# Fitting a nanobody to a bacterial lysozyme

How do you grip a surface where greasy side chains, charges and bare peptide backbone lie side by side? Burying hydrocarbon usually pays, but a polar group stripped of water needs a new partner. That was the problem posed by this site on a bacterial lysozyme.

Here is the target: MKTSSNGLALIKQFEGLRTQAYICPAGVLTIGYGSTGAHVKRGMVITEAQATALLAQDVVRFEKAVNGLGVALTQNQFDALVSFAFNVGEKALRDSTLAKKLKAGDYKRAAAQFGAWVKGGGKTLPGLVRRRAAEAALFVR

And here is the starting nanobody, our binder: QLQLVESGGGLVQAGGSMRLSCAASRNILILDFGWHRQAPGKQRELVAKIKDGRHNYADSVKGRFTISRDNTKNTVYLQMNSLKVEDTAVYYCAASVGYVDTQYWGQGTQVTVSS

Predicted complex (target, then binder):
Amino acid sequence: MKTSSNGLALIKQFEGLRTQAYICPAGVLTIGYGSTGAHVKRGMVITEAQATALLAQDVVRFEKAVNGLGVALTQNQFDALVSFAFNVGEKALRDSTLAKKLKAGDYKRAAAQFGAWVKGGGKTLPGLVRRRAAEAALFVR
Amino acid sequence: QLQLVESGGGLVQAGGSMRLSCAASRNILILDFGWHRQAPGKQRELVAKIKDGRHNYADSVKGRFTISRDNTKNTVYLQMNSLKVEDTAVYYCAASVGYVDTQYWGQGTQVTVSS
Repeated sequence: MKTSSNGLALIKQFEGLRTQAYICPAGVLTIGYGSTGAHVKRGMVITEAQATALLAQDVVRFEKAVNGLGVALTQNQFDALVSFAFNVGEKALRDSTLAKKLKAGDYKRAAAQFGAWVKGGGKTLPGLVRRRAAEAALFVR
Repeated sequence: QLQLVESGGGLVQAGGSMRLSCAASRNILILDFGWHRQAPGKQRELVAKIKDGRHNYADSVKGRFTISRDNTKNTVYLQMNSLKVEDTAVYYCAASVGYVDTQYWGQGTQVTVSS
């Protein structure tokens, strides 16, 4: 499966857009919705449409991770899981209780697992609560 | 795609202080962080971690080292005080995600404590 425009919109809702290349705090040249790699040049400027195209390419590895779960998904469920994997990473998705519930065919309990991913440094983070809620809402729609 | 980049290492006299920094390439609020070190000829060991709201330290550094984070900068710090020659090592930043023990590693920064 591939991420729909609804899935990309969900990711964009929680990722910041930068139309000019910048150096992130880790010293990595970055543009768009967090795109990095050899294609990013110092002084580079892109449109939002170009940033969306980069995002569509950058999510391919997370699409592979979601497809690799080997479970039947609606487009909404797929898009929600790609957004989740984009934020937490492929390995975290594969090793999660969420993935285990999907593989067991328990989609209701899988949907409930988004809410388990709201902490950083042991604190519940309001930004993650909002993000997980939006992902869960798409997943169940 | 997540990259961790350590900085702040170098040479310091015994009894001195140093602060290491580790910056993440993405603004991921879900990360938990730790510091590990590897002395020449020794295995990599845990120094400090933040997980589930708890700060844990190796006995050898307890009371001298403090781990902290700044989410607005996607950066974690290791404040090292009362440094000893035995603290000489390459220091590695590590990150994990929530309930899954997923590990990301930096390339390391050298800390050398001279007598």

All structures and outcomes here were computed, and none was tested by experiment. Residues are numbered sequentially along each chain, with no antibody scheme.

## Arginine in place of Ile28, glycine in place of Asp32

We begin in the binder's first loop, CDR1, where arginine in place of Ile28 and glycine in place of Asp32 ranked lower than the start. The mutations made the loop more positive and probably more flexible. Neither design could be placed reliably on the target, so contacts offered no explanation.

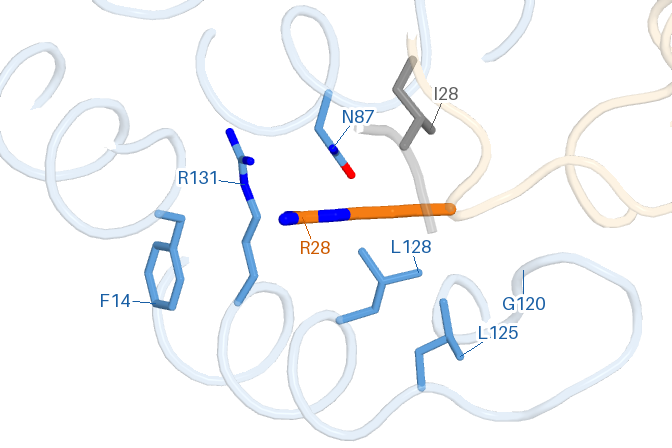
Arginine (orange) in place of binder Ile28 (gray), with target residues in blue, including Asn87, Leu125, Leu128 and Arg131. The close-ups each come from a single predicted structure, whose polar contacts are dashed; the text goes by what most predictions agree on, which may be fewer bonds.

## Tyrosine in place of Arg26, threonine in place of Leu29

Tyrosine in place of Arg26, with threonine in place of Leu29, underperformed the start in silico. CDR1 gave up a positive charge and traded a hydrophobic side chain for a smaller, polar one. With the pose still uncertain, neither could be blamed.

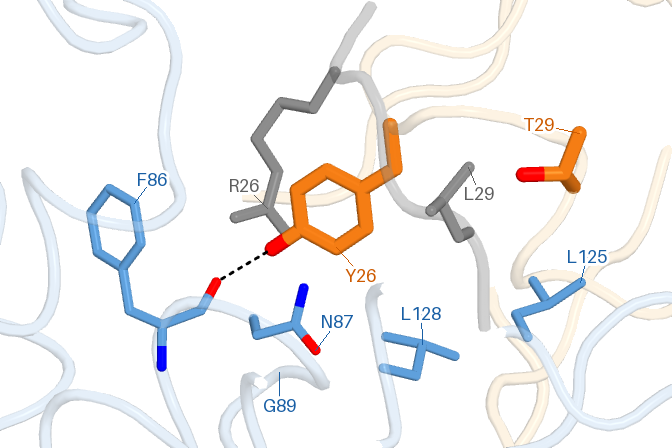
Tyrosine and threonine in place of binder Arg26 and Leu29, with target Phe86, Asn87, Leu125 and Leu128.

## Leucine in place of Ile28

Leucine in place of Ile28 was expected to reduce affinity relative to the start. This merely moved a branch along a CDR1 side chain, and there was no dependable pose to show why that mattered.

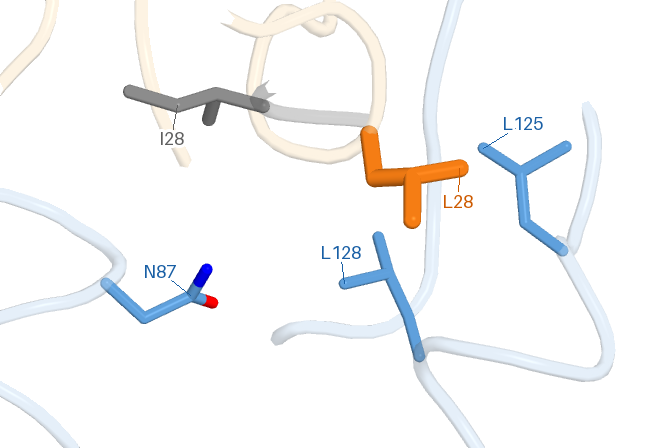
Leucine in place of binder Ile28, with target Asn87, Leu125 and Leu128.

## Histidine in place of Ile50, alanine in place of Thr102

A variant with histidine in place of Ile50 in CDR2 and alanine in place of Thr102 in CDR3 ranked lower than the start. One mutation added a polar ring and the other removed a hydroxyl, but the binding mode remained unresolved.

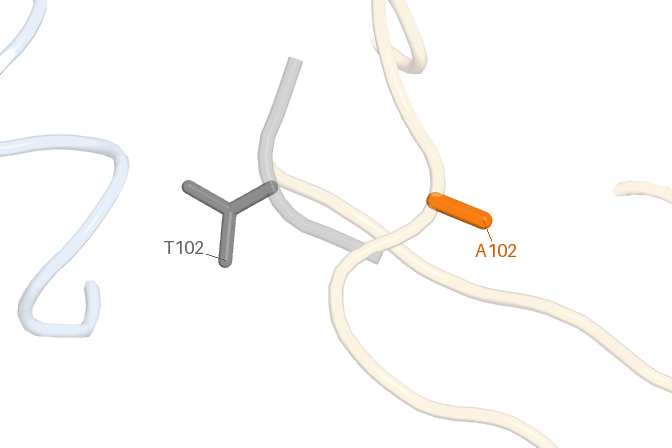
Alanine in place of binder Thr102, with the old binder laid onto the new pose and no target residue close enough to draw.

## Glutamate in place of Leu29, serine in place of Gly53

Glutamate in place of Leu29 and serine in place of Gly53 together underperformed in silico, leaving the start as the running best. CDR1 gained a negative charge and CDR2 lost a flexible glycine. Again, no trustworthy contacts were available to interpret.

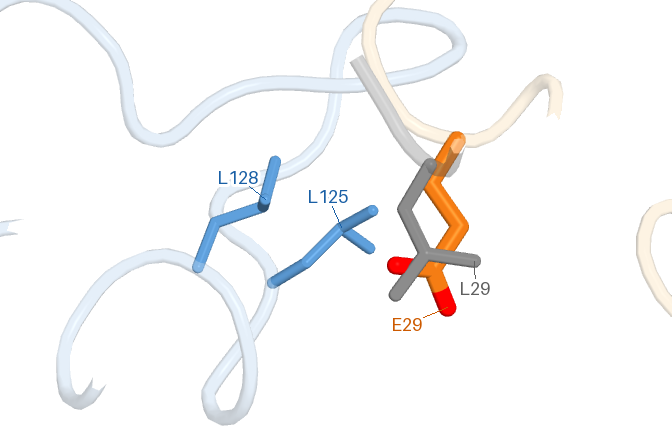
Glutamate in place of binder Leu29, with target Leu125 and Leu128.

## Tryptophan in place of Ile28, tyrosine in place of Leu29

Tryptophan in place of Ile28 and tyrosine in place of Leu29 were expected to enhance affinity greatly, and both were carried forward in the new running best.

Now there was a credible pose. Binder Tyr29 lay against target Leu125 and Leu128 and hydrogen-bonded to target Asn87. Tyrosine plausibly suited this mixed patch, offering a ring to the leucines and a hydroxyl to the amide. Binder Trp28 made no lasting contact with the target, though it may have shaped CDR1. Because the mutations arrived together, the credit belonged to the pair.

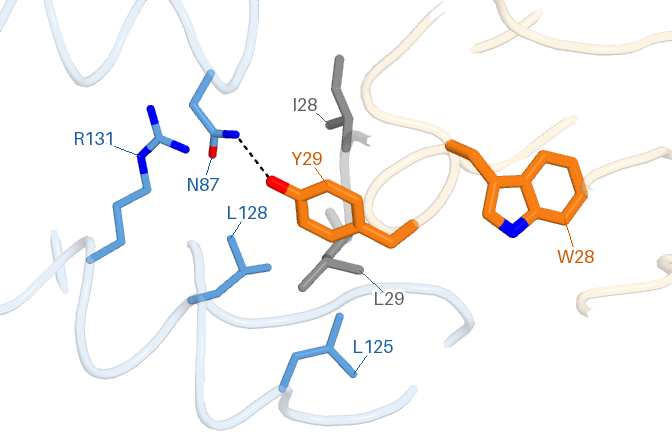
Tryptophan and tyrosine in place of binder Ile28 and Leu29, with target Asn87, Leu125, Leu128 and Arg131.

## Tyrosine in place of Ile30, aspartate in place of Val100

With tyrosine in place of Ile30 and aspartate in place of Val100, the design ranked far lower than the running best. In CDR1, Ile30 had rested against target Asn87 and Leu128; in CDR3, Val100 had met target Ala92 and Asp95. The variant had no reliable pose. The ring may have been too bulky, or the new carboxylate repelled by target Asp95, but the two effects could not be separated.

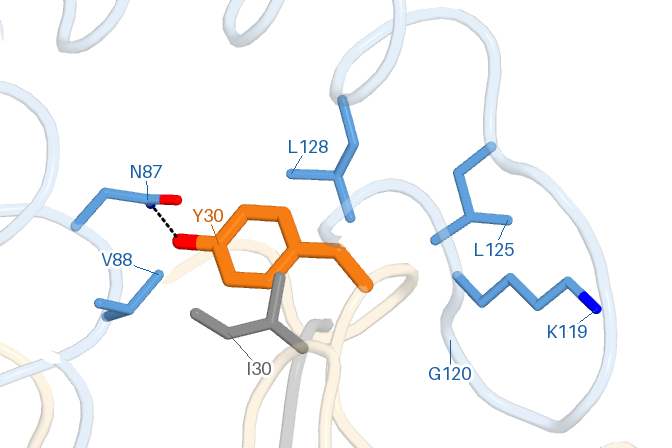
Tyrosine in place of binder Ile30, with target residues including Asn87, Val88, Leu125 and Leu128.

## Threonine in place of His55

Threonine in place of His55, in CDR2, underperformed the running best by a wide margin in silico. The histidine had no persistent contact with the target, yet exchanging its ring for a small, branched side chain left the pose uncertain. The contacts did not explain this.

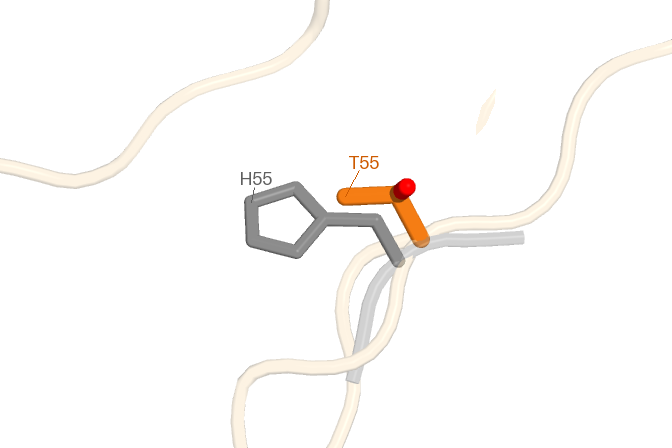
Threonine in place of binder His55, with no target residue near enough to show.

## Tyrosine in place of Leu31

Tyrosine in place of Leu31, in CDR1, ranked about level with the running best and was not kept. The leucine had no regular partner on the target, and the larger tyrosine only grazed target Asn87 and Gly121.

Elsewhere, binder Val100 exchanged target Ala92 for Trp117, while binder Thr102 gained packing against target Lys91 and a hydrogen bond to Asp95. Packing was lost between binder Ile30 and target Asn87, and between binder Gln103 and target Lys91. The gains and losses may have cancelled.

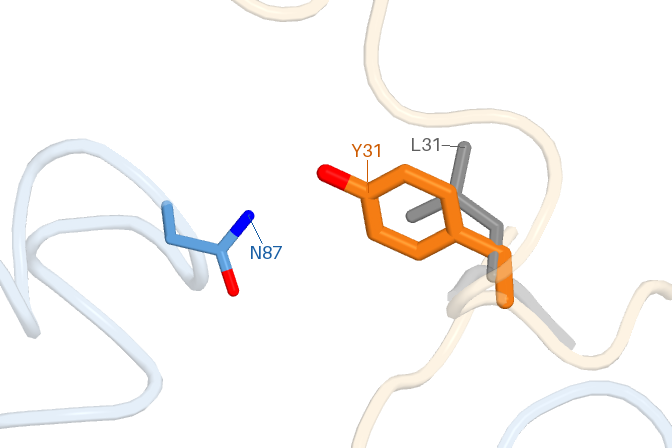
Tyrosine in place of binder Leu31, with target Asn87.

## Aspartate in place of Tyr29

Aspartate in place of Tyr29 was expected to reduce affinity sharply. The tyrosine had linked target Asn87 with Leu125 and Leu128, and without it the binder could no longer be positioned with confidence. A short, charged side chain was presumably a poor cover for leucines. Notice that binder Trp28 was still present and could not sustain the pose.

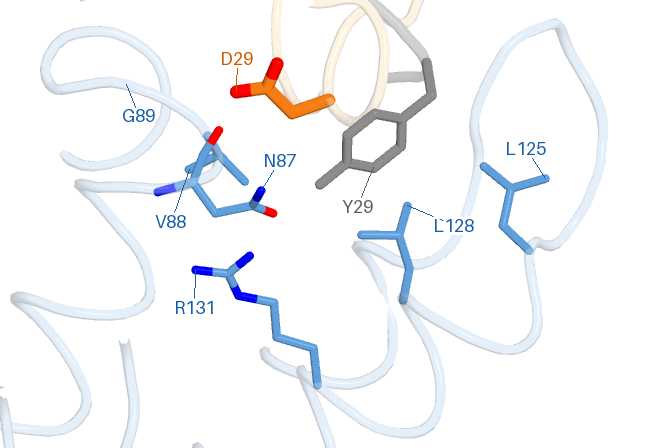
Aspartate in place of binder Tyr29, laid onto the earlier design's pose, with target residues including Asn87, Leu125 and Leu128.

## Glutamine in place of Asn27, valine in place of Tyr29

Glutamine in place of Asn27, combined with valine in place of Tyr29, ranked far lower than the running best. Binder Asn27 had hydrogen-bonded to the backbone of target Asn87, the residue that Tyr29 also engaged. No convincing pose survived. Glutamine may have overshot its partner, and valine lacked tyrosine's reach and hydroxyl; either could have contributed.

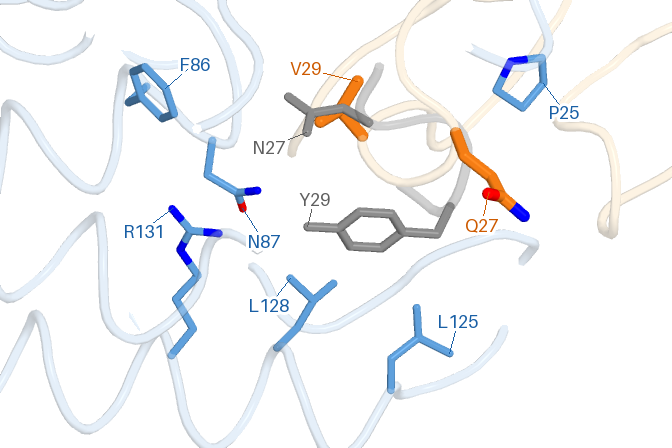
Glutamine and valine in place of binder Asn27 and Tyr29, laid onto the earlier design's pose, with target residues including Asn87, Leu125 and Leu128.

## Tyrosine in place of Leu31, threonine in place of His55

Pairing tyrosine in place of Leu31 with threonine in place of His55 left predicted affinity about unchanged, and the running best stood. Binder Tyr31 again brushed target Asn87 and Gly121, position 55 still had no stable contact, and binder Asp52 gained packing against target Gly122. So the threonine that was so costly alone was tolerated alongside Tyr31, for reasons the contacts left unclear.

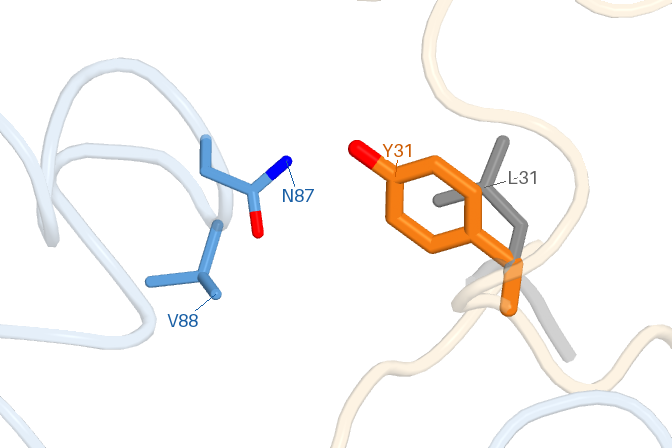
Tyrosine in place of binder Leu31, with target Asn87 and Val88.

## Glutamate in place of Tyr99

Glutamate in place of Tyr99, in CDR3, far outperformed the running best in silico and was carried forward with Trp28 and Tyr29.

The tyrosine had found no consistent partner. The glutamate settled against target Ser96 and Trp117 and hydrogen-bonded to both the backbone and the side chain of target Thr97. A likely reading is that its methylenes supplied packing while its carboxylate accepted bonds from a backbone amide and a hydroxyl. A charged group can be satisfied by neutral donors.

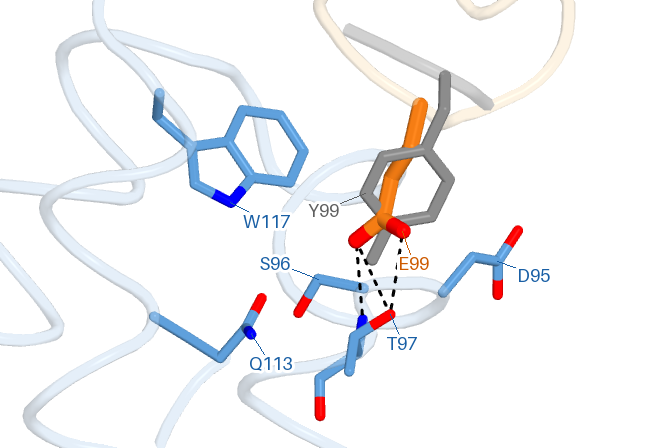
Glutamate in place of binder Tyr99, with target Asp95, Ser96, Thr97, Gln113 and Trp117.

## Aspartate in place of Glu99

Aspartate in place of Glu99 ranked lower than the new running best. The contacts with target Ser96, Thr97 and Trp117 disappeared, and binder Val100 lost its packing against target Lys91. With the same charge on a chain one methylene shorter, reach was the probable problem.

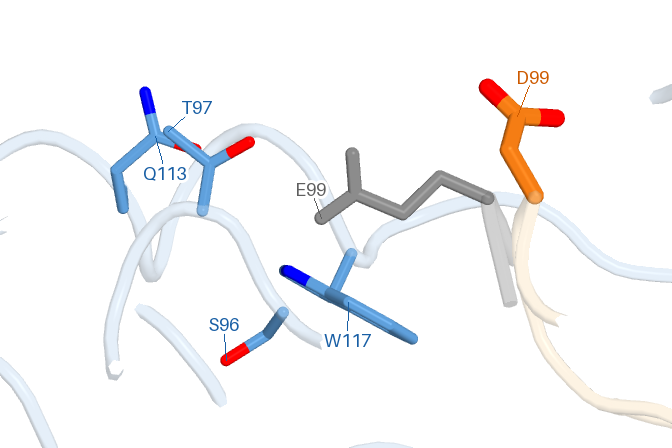
Aspartate in place of binder Glu99, with target Ser96, Thr97, Gln113 and Trp117.

## Aspartate in place of Gly53, tyrosine in place of Gln103

Aspartate in place of Gly53 in CDR2 and tyrosine in place of Gln103 in CDR3 were expected to reduce affinity. The glutamine had hydrogen-bonded to the backbone of target Val88, Glu90, Lys91 and Ala92 while nestling against Gly89 and Lys91. Tyrosine maintained none of this. Binder Gly53 had only skimmed target Gly121 and Gly122, whereas Asp53 formed a backbone-to-backbone hydrogen bond with Gly121.

The pose also shifted. Binder Ala23 met target Pro25, binder Arg26 bonded to the backbone of target Phe86, and binder Asn27 now bonded to target Asn87 through its own backbone, losing its earlier bond. Binder Gln1 and Ser25 lost packing against target Arg61 and Val28, respectively. The missing glutamine network was a plausible cause of the drop, though no variant isolated it.

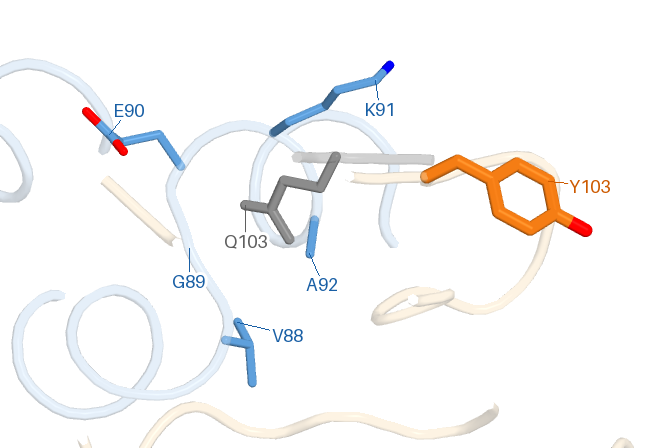
Tyrosine in place of binder Gln103, with target Val88, Gly89, Glu90, Lys91 and Ala92.

## Tyrosine in place of Asp101

Tyrosine in place of Asp101, in CDR3, ranked far lower than the running best. The aspartate had made only glancing contact with target Lys91, and the tyrosine found no steady partner. Binder Tyr104 gained a hydrogen bond to the backbone of target Val88, but binder Gln1 lost its backbone bond to target Thr36, and binder Val100 came away from Lys91. The aspartate may have helped by attracting that lysine or by shaping the loop.

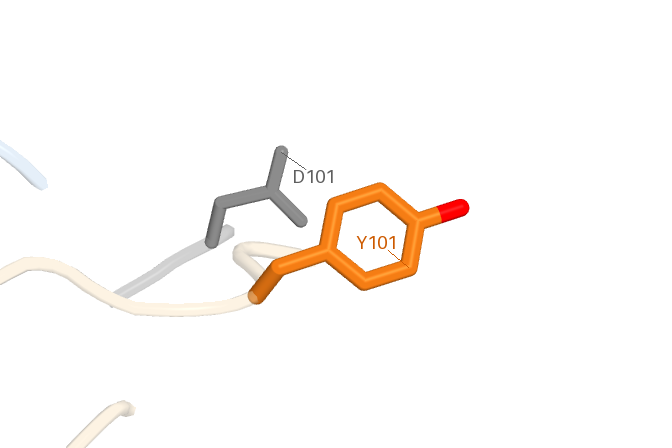
Tyrosine in place of binder Asp101, with no target residue close enough to draw.

## Tryptophan in place of Asp101

Tryptophan in place of Asp101 underperformed the running best in silico, though less severely than tyrosine had. The light contact with target Lys91 went unreplaced, and binder Gln1 again lost its bond to target Thr36. Binder Val100 kept its packing, perhaps softening the loss. Since the larger ring cost less, bulk alone seemed an insufficient explanation.

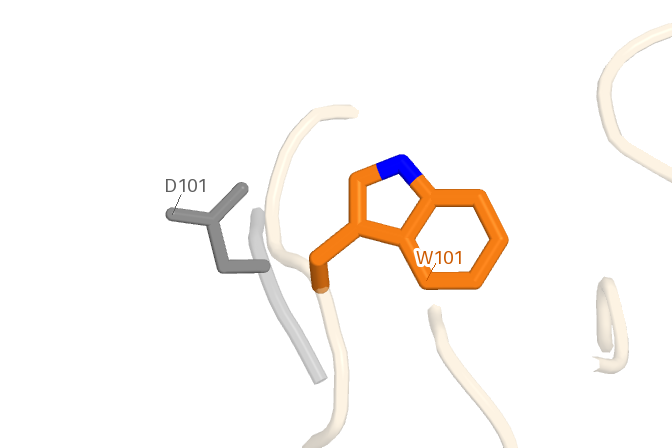
Tryptophan in place of binder Asp101, with no target residue near enough to show.

## Trp28, Tyr29 and Glu99 together

The best design overall had tryptophan in place of Ile28, tyrosine in place of Leu29 and glutamate in place of Tyr99. It ranked far higher than the start, with a confidently predicted interface.

Here is its sequence: QLQLVESGGGLVQAGGSMRLSCAASRNWYILDFGWHRQAPGKQRELVAKIKDGRHNYADSVKGRFTISRDNTKNTVYLQMNSLKVEDTAVYYCAASVGEVDTQYWGQGTQVTVSS

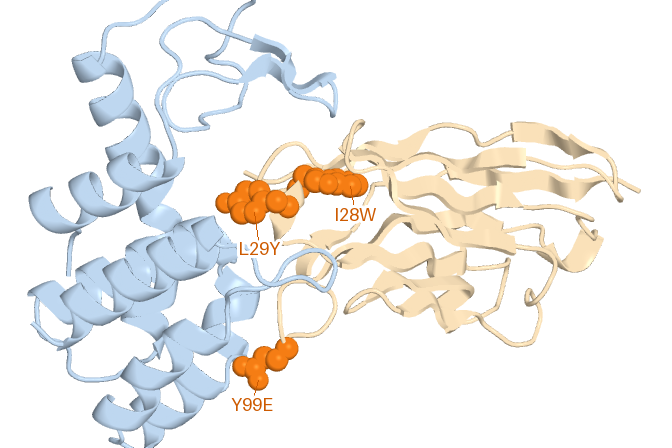
The whole final complex, with the target pale blue, the binder pale orange and the side chains of binder Trp28, Tyr29 and Glu99 as orange spheres.

So what did this target want from a binder? In CDR1, the predictions favored tyrosine at 29, introduced with Trp28, to cover target Leu125 and Leu128 and bond to Asn87. Around it, binder Ile30 added hydrophobic packing against target Leu128, binder Asn27 bonded to the backbone of target Asn87, and binder Arg26 formed a salt bridge with target Glu15.

In CDR3, they favored glutamate at 99, long enough to reach target Thr97, and a glutamine amide at 103 facing the target backbone between Val88 and Ala92. Compact hydrophobic side chains filled in, with binder Val97 against target Val88 and Trp117, and binder Val100 against target Lys91, Ala92 and Asp95. The framework also took part, although it was never varied: binder Gln1 bonded to target Thr36 and Arg61, binder Gln3 and Ser25 met target Val28, and binder Val5 and Ala23 met target Ala26.

The predictions argued against aspartate at binder positions 29 and 99, aromatic rings at 101, and threonine at 55 on its own. Less directly, because they came in pairs of mutations, they also disfavored tyrosine at 30 or 103 and aspartate at 100. Above all, they favored side chains of the right length to pack and hydrogen-bond at once.